The target is an N-acetyltransferase from Streptomyces.

Target sequence: MTRHPRSTRPESGAAPAFHATSAGRPAGPRELLIRDAADREIGRIEFRLCRACGTGHVESVTVAPSWQGQGLAREALHRILPDDLALTWTTSRQTGQGRAFFAAVTEETGIDFPAGQPGCVHLREPG

Starting binder sequence: NSNVPLDERERAIARRQLGDARFIKAWPAFDDGRDVLYAAFRVDGERVNYAYDPERGRLIPFN

Backbone model:
């Protein structure tokens, strides 16, 4: 009989860090990177914001399997929400896990995250 | 910039498994004490993320 012998969760008090990249243009692609204590990437949210149109789009949410189940993706999602402007959000296609994730975020924030095409043309422009 | 190109073996595996699916990006990450490679492709009009499994020579979908 074979078991997984160890936990891969970080030690208490050693929380992962979050780092936002800059967009090259106002509605350009952006990431929020999640890194462990040794500055190694363990997750990311890829997204865009168009402040002129009041729209946002989440393209991808990834968290390394050994780090899942700790609320990191939910915290990352909260961090991409502007403090000063309510946006209308869409997302790429959602799997069953994705639907549960966004439903939990909606419960916490009151913001809907339906899967669908980005809400304005600026979010679909290359680069 | 953490995005990386696929190497020759990785491209061959992607072609065999996913055919002509369009490569979007790949990036290194760290999981369970190991460097891992993630890659995204356009599959039937939708982005799909994969983890590269070098031991089995496969791309494994994940979310």

All structures and binding effects here are computed estimates that would need to be confirmed by experiment.

## Variant 1: Ala29 and Asn63

The starting binder, our first reference, receives arginine in place of Ala29 and tyrosine in place of Asn63. Ala29, on the first strand, grazes target Glu41, while Asn63, at the C-terminus, brushes target Gln68, Thr95 and Gln97.

As modelled, this variant may well bind far less tightly than the reference, and is dropped. No reliable bound arrangement emerges. Arginine may be too long or too charged for its site, but the two mutations cannot be judged separately.

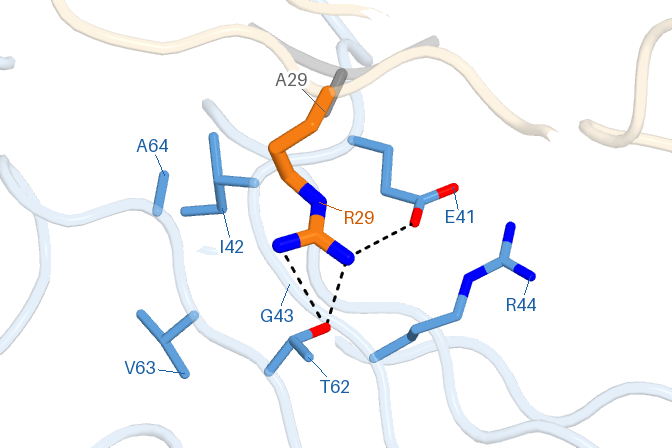
Arginine (orange) in place of Ala29 (gray), with target residues in blue, including Glu41, Ile42 and Ala64. Here and below, any dashes link polar atoms that lie close in one sampled model; the text follows the consensus of the predictions, so the two can differ.

## Variant 2: Phe30

Glutamine goes in place of Phe30, a first-strand residue that rests against target Arg40 and shares a backbone hydrogen bond with target Glu41.

The variant is expected to bind about equally well, and the reference stays. Glutamine keeps both contacts, which suggests that neither needs a benzene ring.

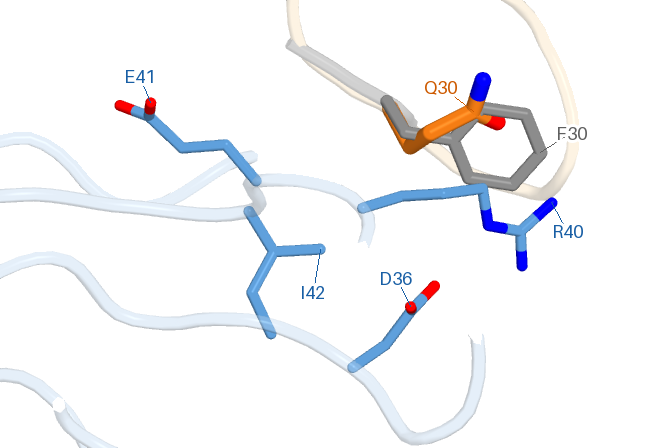
Glutamine in place of Phe30, with target Asp36, Arg40, Glu41 and Ile42.

## Variant 3: Ala29

The only mutation is lysine in place of Ala29, the residue that grazes target Glu41.

The variant is predicted to bind far worse and is discarded. It finds no convincing placement on the target. Together with the arginine result, this suggests that the site cannot accommodate a long, positive side chain.

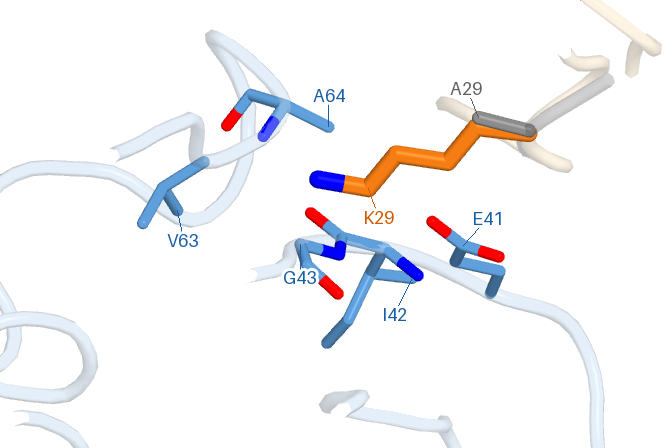
Lysine in place of Ala29, overlaid on the reference pose, with target Glu41, Ile42, Gly43, Val63 and Ala64.

## Variant 4: Asp31

Serine goes in place of Asp31. This first-strand aspartate lies against target Ala64 and hydrogen-bonds to both the backbone and side chain of target Ser66, near the start of a helix.

Our model estimates that the mutation diminishes binding, so aspartate stays. Serine keeps the hydrogen bonds but loses the packing against Ala64, which may matter in a design with little other contact there.

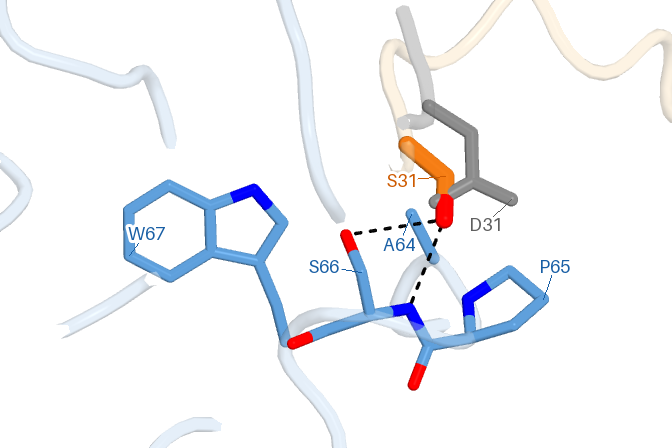
Serine in place of Asp31, with target Ala64, Pro65, Ser66 and Trp67.

## Variant 5: Arg47

Lysine goes in place of Arg47, which reaches from the binder's third strand to form a salt bridge with target Glu46.

Taken alone, this mutation is predicted to leave binding far weaker, and it is not kept. The complex can no longer be modelled with confidence. Since lysine is also positive, the site seems to depend on arginine's reach or its flat, hydrogen-bonding guanidinium group.

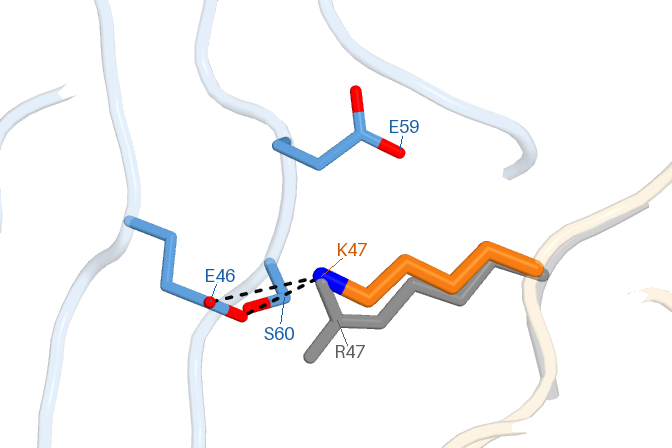
Lysine in place of Arg47, with target Glu46, Glu59 and Ser60.

## Variant 6: Asp31 and Glu46

The binder takes glutamine in place of Asp31 and glycine in place of its own Glu46. Asp31 contacts target Ala64 and Ser66, while the glutamate, on the third strand, forms a salt bridge with target Arg93.

This variant's computed binding is far worse, and it is set aside. It has no dependable bound structure. Glycine may loosen the strand and glutamine may be too long for its site, but either could be responsible.

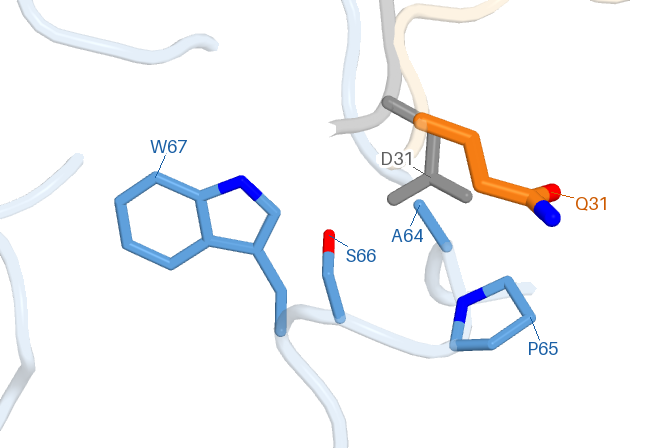
Glutamine in place of Asp31, with target Ala64 through Trp67.

## Variant 7: Asn49

Methionine goes in place of Asn49, a third-strand residue that hydrogen-bonds to target Ser60.

The variant is expected to bind far worse, so asparagine stays. Methionine loses the hydrogen bond and only skims target Thr62. A long, nonpolar side chain probably fits this polar spot poorly, although the contacts hardly explain so large a loss.

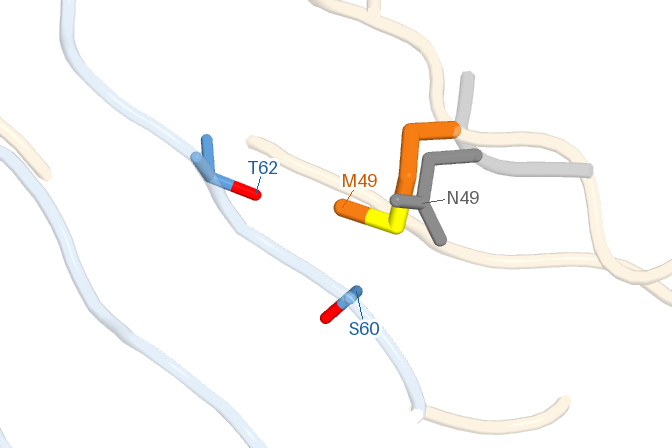
Methionine in place of Asn49, with target Ser60 and Thr62.

## Variant 8: Asp31 and Asn63

Here we have alanine in place of Asp31 and aspartate in place of Asn63. Asp31 engages target Ala64 and Ser66, and Asn63 lightly touches target Gln68, Thr95 and Gln97.

Our model estimates that the pair weakens binding, and neither is kept. Ala31 still meets target Ala64 and Asp63 settles against target Thr95, but the hydrogen bonds from binder positions 31 and 32 to target Ser66 vanish. Their loss is a plausible cause, though the new charge at position 63 could contribute.

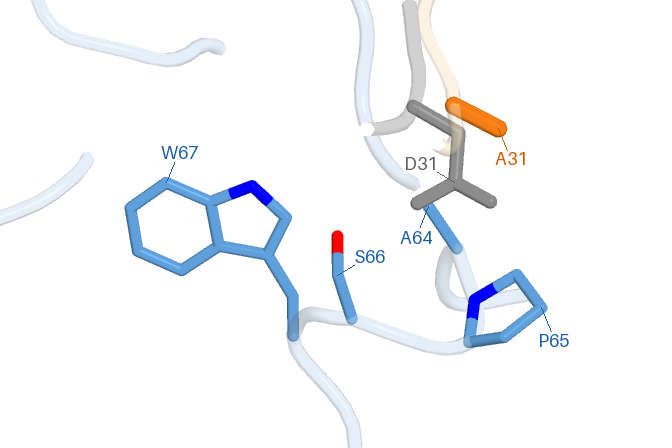
Alanine in place of Asp31, with target Ala64 through Trp67.

## Variant 9: Phe30

Histidine goes in place of Phe30, whose ring leans on target Arg40 while its backbone pairs with target Glu41.

This variant is predicted to bind more tightly, and it becomes the reference. His30 preserves both contacts and adds a hydrogen bond to Arg40, while binder Asp32 now rests on target Ser66. The likely advantage is that histidine combines a flat ring with hydrogen-bonding atoms, whereas phenylalanine and glutamine each offer only one of these.

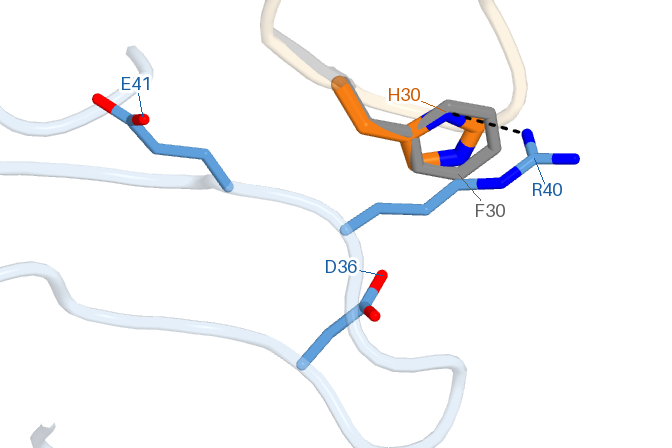
Histidine in place of Phe30, with target Asp36, Arg40 and Glu41.

## Variant 10: Pro28 and Ala29

The His30 reference receives alanine in place of Pro28 and leucine in place of Ala29. Both original residues sit on the first strand, in glancing contact with target Glu41.

The variant is expected to bind better, and both mutations join the reference. Ala28 still makes little contact, but Leu29 nestles against target Glu41, Ile42, Gly43, Thr62, Val63 and Ala64. The binder shifts, and its Trp27 gains packing against target Ser60 and Thr62, trading a hydrogen bond to target Glu41 for one to Thr62.

Leucine plausibly fills space between two target strands without burying a charge, as lysine or arginine might. Removing proline may also relax the binder's strand, so neither mutation can take sole credit.

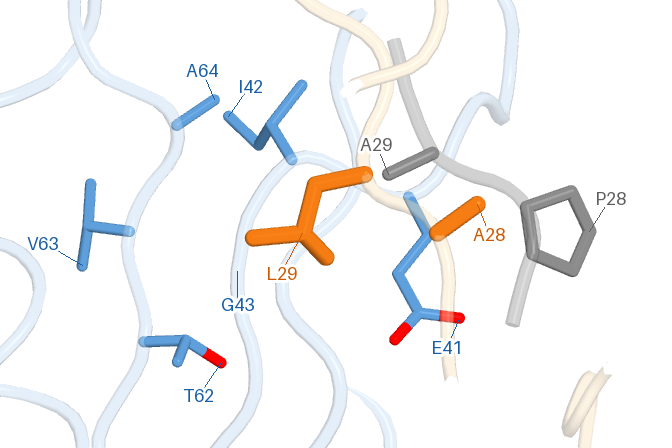
Leucine in place of Ala29 and alanine in place of Pro28, with target Glu41 through Gly43 and Thr62 through Ala64.

## Variant 11: Lys25 and Arg47

Glycine goes in place of Lys25 and tyrosine in place of Arg47. In the reference, first-strand Lys25 forms salt bridges with target Glu31 and Glu46, and Arg47 with target Glu46 and Glu59.

The variant is predicted to bind far worse and is dropped. Its position on the target becomes uncertain. Removing both positive charges probably leaves this acidic patch without its partners, though each mutation's share is unknown.

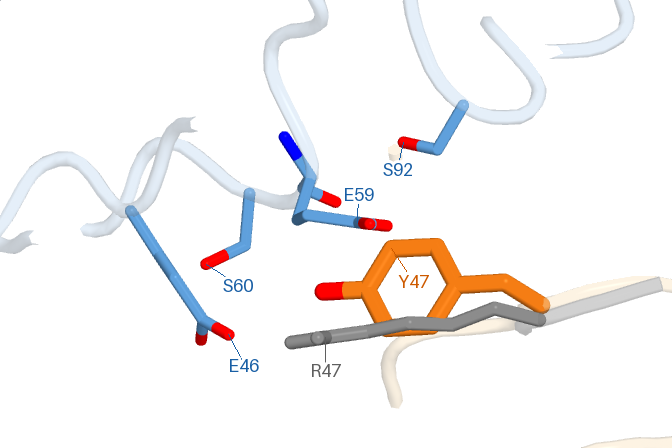
Tyrosine in place of Arg47, overlaid on the reference pose, with target Glu46, Glu59, Ser60 and Ser92.

## Variant 12: Asn1 and Asn49

The mutations are glycine in place of Asn1 and serine in place of Asn49. The N-terminal Asn1 hydrogen-bonds to target Glu31, and Asn49 now to the backbone of target Glu59.

Our model estimates little change in binding, and the reference stands. Gly1 bonds to Glu31 through its backbone, while Ser49 only brushes target Glu59 and Ser60. The hydrogen bond at position 49 thus appears dispensable here, hinting that methionine's earlier difficulty lies in its size or nonpolar character.

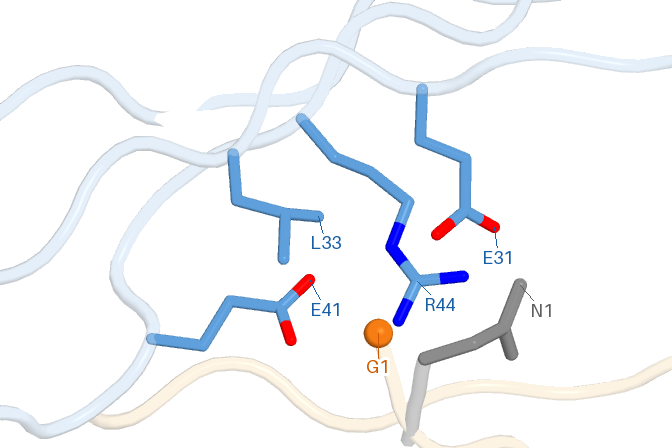
Glycine in place of Asn1, with target Glu31, Leu33, Glu41 and Arg44.

## Variant 13: Asp31

Serine in place of Asp31 returns, in a reference where the aspartate lies against target Ala64, Pro65 and Ser66 and hydrogen-bonds to the last.

As modelled, this variant may well bind as tightly as the reference, which is retained. Serine again keeps the hydrogen bonds and loses packing, but binder Asp32 gains a backbone hydrogen bond to target Ser66, and binder Val36 meets target Pro65. These contacts, or Leu29 covering target Ala64, may compensate. The same mutation can fare differently once its neighbours change.

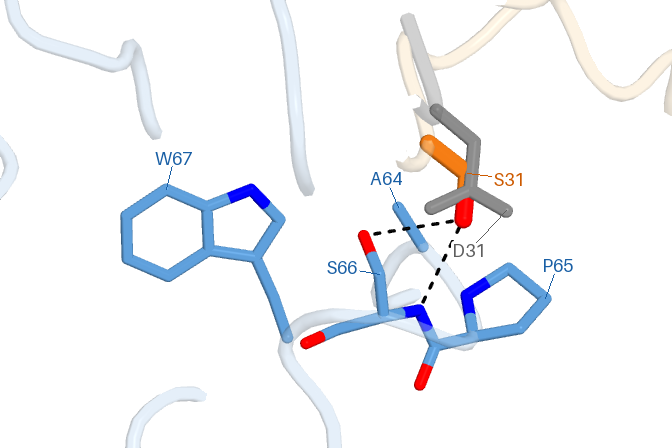
Serine in place of Asp31, with target Ala64 through Trp67.

## Variant 14: Arg22 and Asp31

The first strand takes lysine in place of Arg22 and asparagine in place of Asp31. Arg22 has no lasting contact with the target, whereas Asp31 engages target Ala64 through Ser66.

The variant is predicted to bind worse and is not kept. Lys22 also lacks a steady partner, Asn31 retains most of aspartate's contacts, and binder Asn63 loses a backbone hydrogen bond to target Thr95. Lost charge at position 31 is an incomplete explanation, since neutral serine is tolerated, and the cause remains unclear.

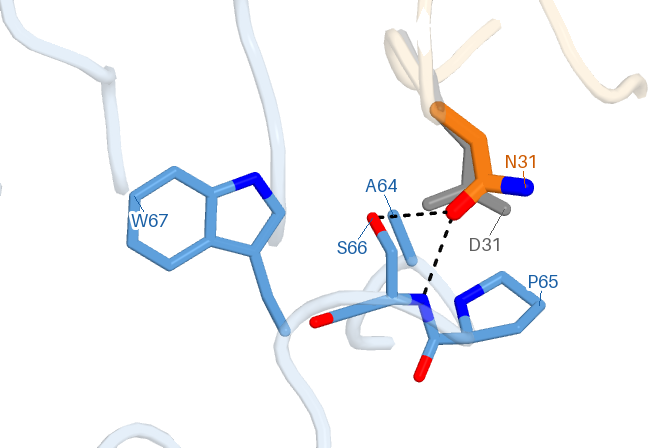
Asparagine in place of Asp31, with target Ala64 through Trp67.

## Variant 15: Leu29

Valine goes in place of Leu29, which touches target Glu41 through Gly43 and Thr62 through Ala64.

The variant is expected to bind about as well, and leucine stays. Valine packs only against target Ile42 and Ala64, and binder Trp27 loses its contacts with target Ser60 and Thr62. A smaller hydrophobic side chain apparently suffices, perhaps helped by regained hydrogen bonds to target Ser60 and Ser66.

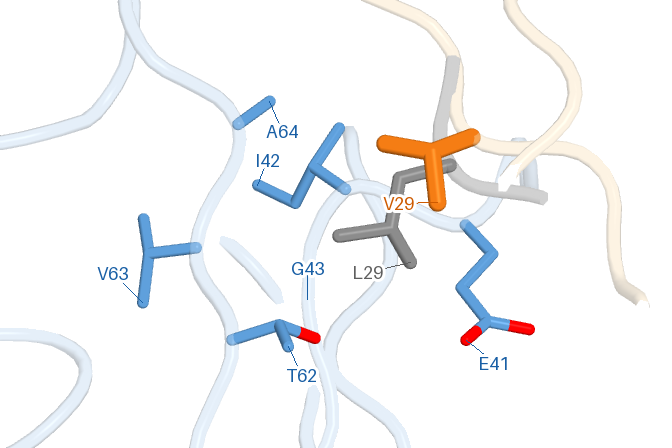
Valine in place of Leu29, with target residues including Ile42, Thr62 and Ala64.

## Variant 16: Phe62

Tyrosine goes in place of Phe62, a binder loop residue resting on target Thr62.

Our model estimates that binding is essentially unchanged, so phenylalanine stays. Tyrosine makes the same contact, suggesting that the ring does the work and the hydroxyl adds little.

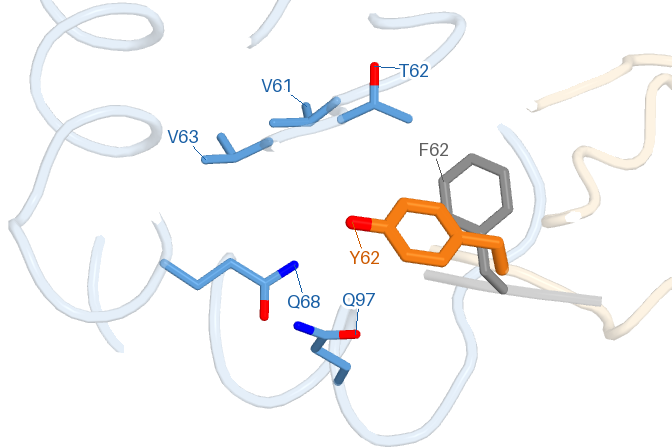
Tyrosine in place of Phe62, with target residues including Thr62, Gln68 and Gln97.

## What the predictions favor

The best design overall is variant 10, predicted to bind far better than the start. It carries alanine in place of Pro28, leucine in place of Ala29 and histidine in place of Phe30, and its interface is modelled with confidence.

Final binder sequence: NSNVPLDERERAIARRQLGDARFIKAWALHDDGRDVLYAAFRVDGERVNYAYDPERGRLIPFN

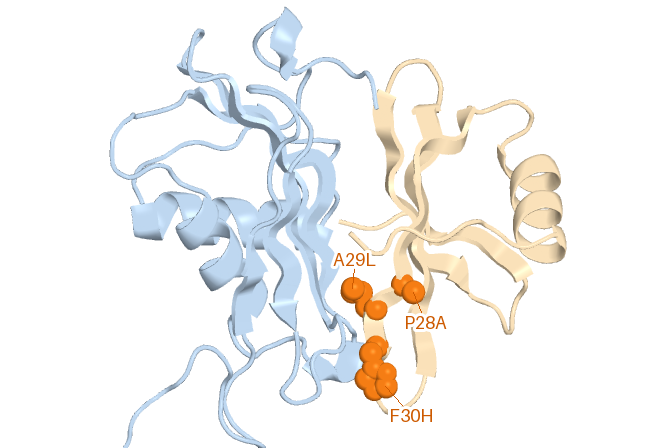
The final complex, with the target in pale blue, the binder in pale orange and side chains that differ from the start as orange spheres.

On the binder's first strand, the predictions favor leucine or valine at position 29, alongside Ala28, to cover target Ile42 and Ala64. Histidine is preferred at position 30, against target Arg40, although their hydrogen bond is not seen in the final complex. Position 31 suits a short hydrogen-bonding partner for target Ser66: aspartate or, in the improved design, serine.

The target's acidic patch of Glu31, Glu46 and Glu59 is met by binder Lys25 and Arg47, with the clearest evidence for arginine at 47. Position 49 suits a small polar residue. Binder Trp27, Tyr38 and Phe62 gather aromatic rings around target Thr62, though only position 62 is varied, and it accepts tyrosine too.

The predictions argue against long, positive side chains at binder position 29, lysine at 47 and methionine at 49. Glycine in the strands, tyrosine at 47, and alanine, asparagine or glutamine at 31 also look unfavorable, but that evidence comes only from paired mutations.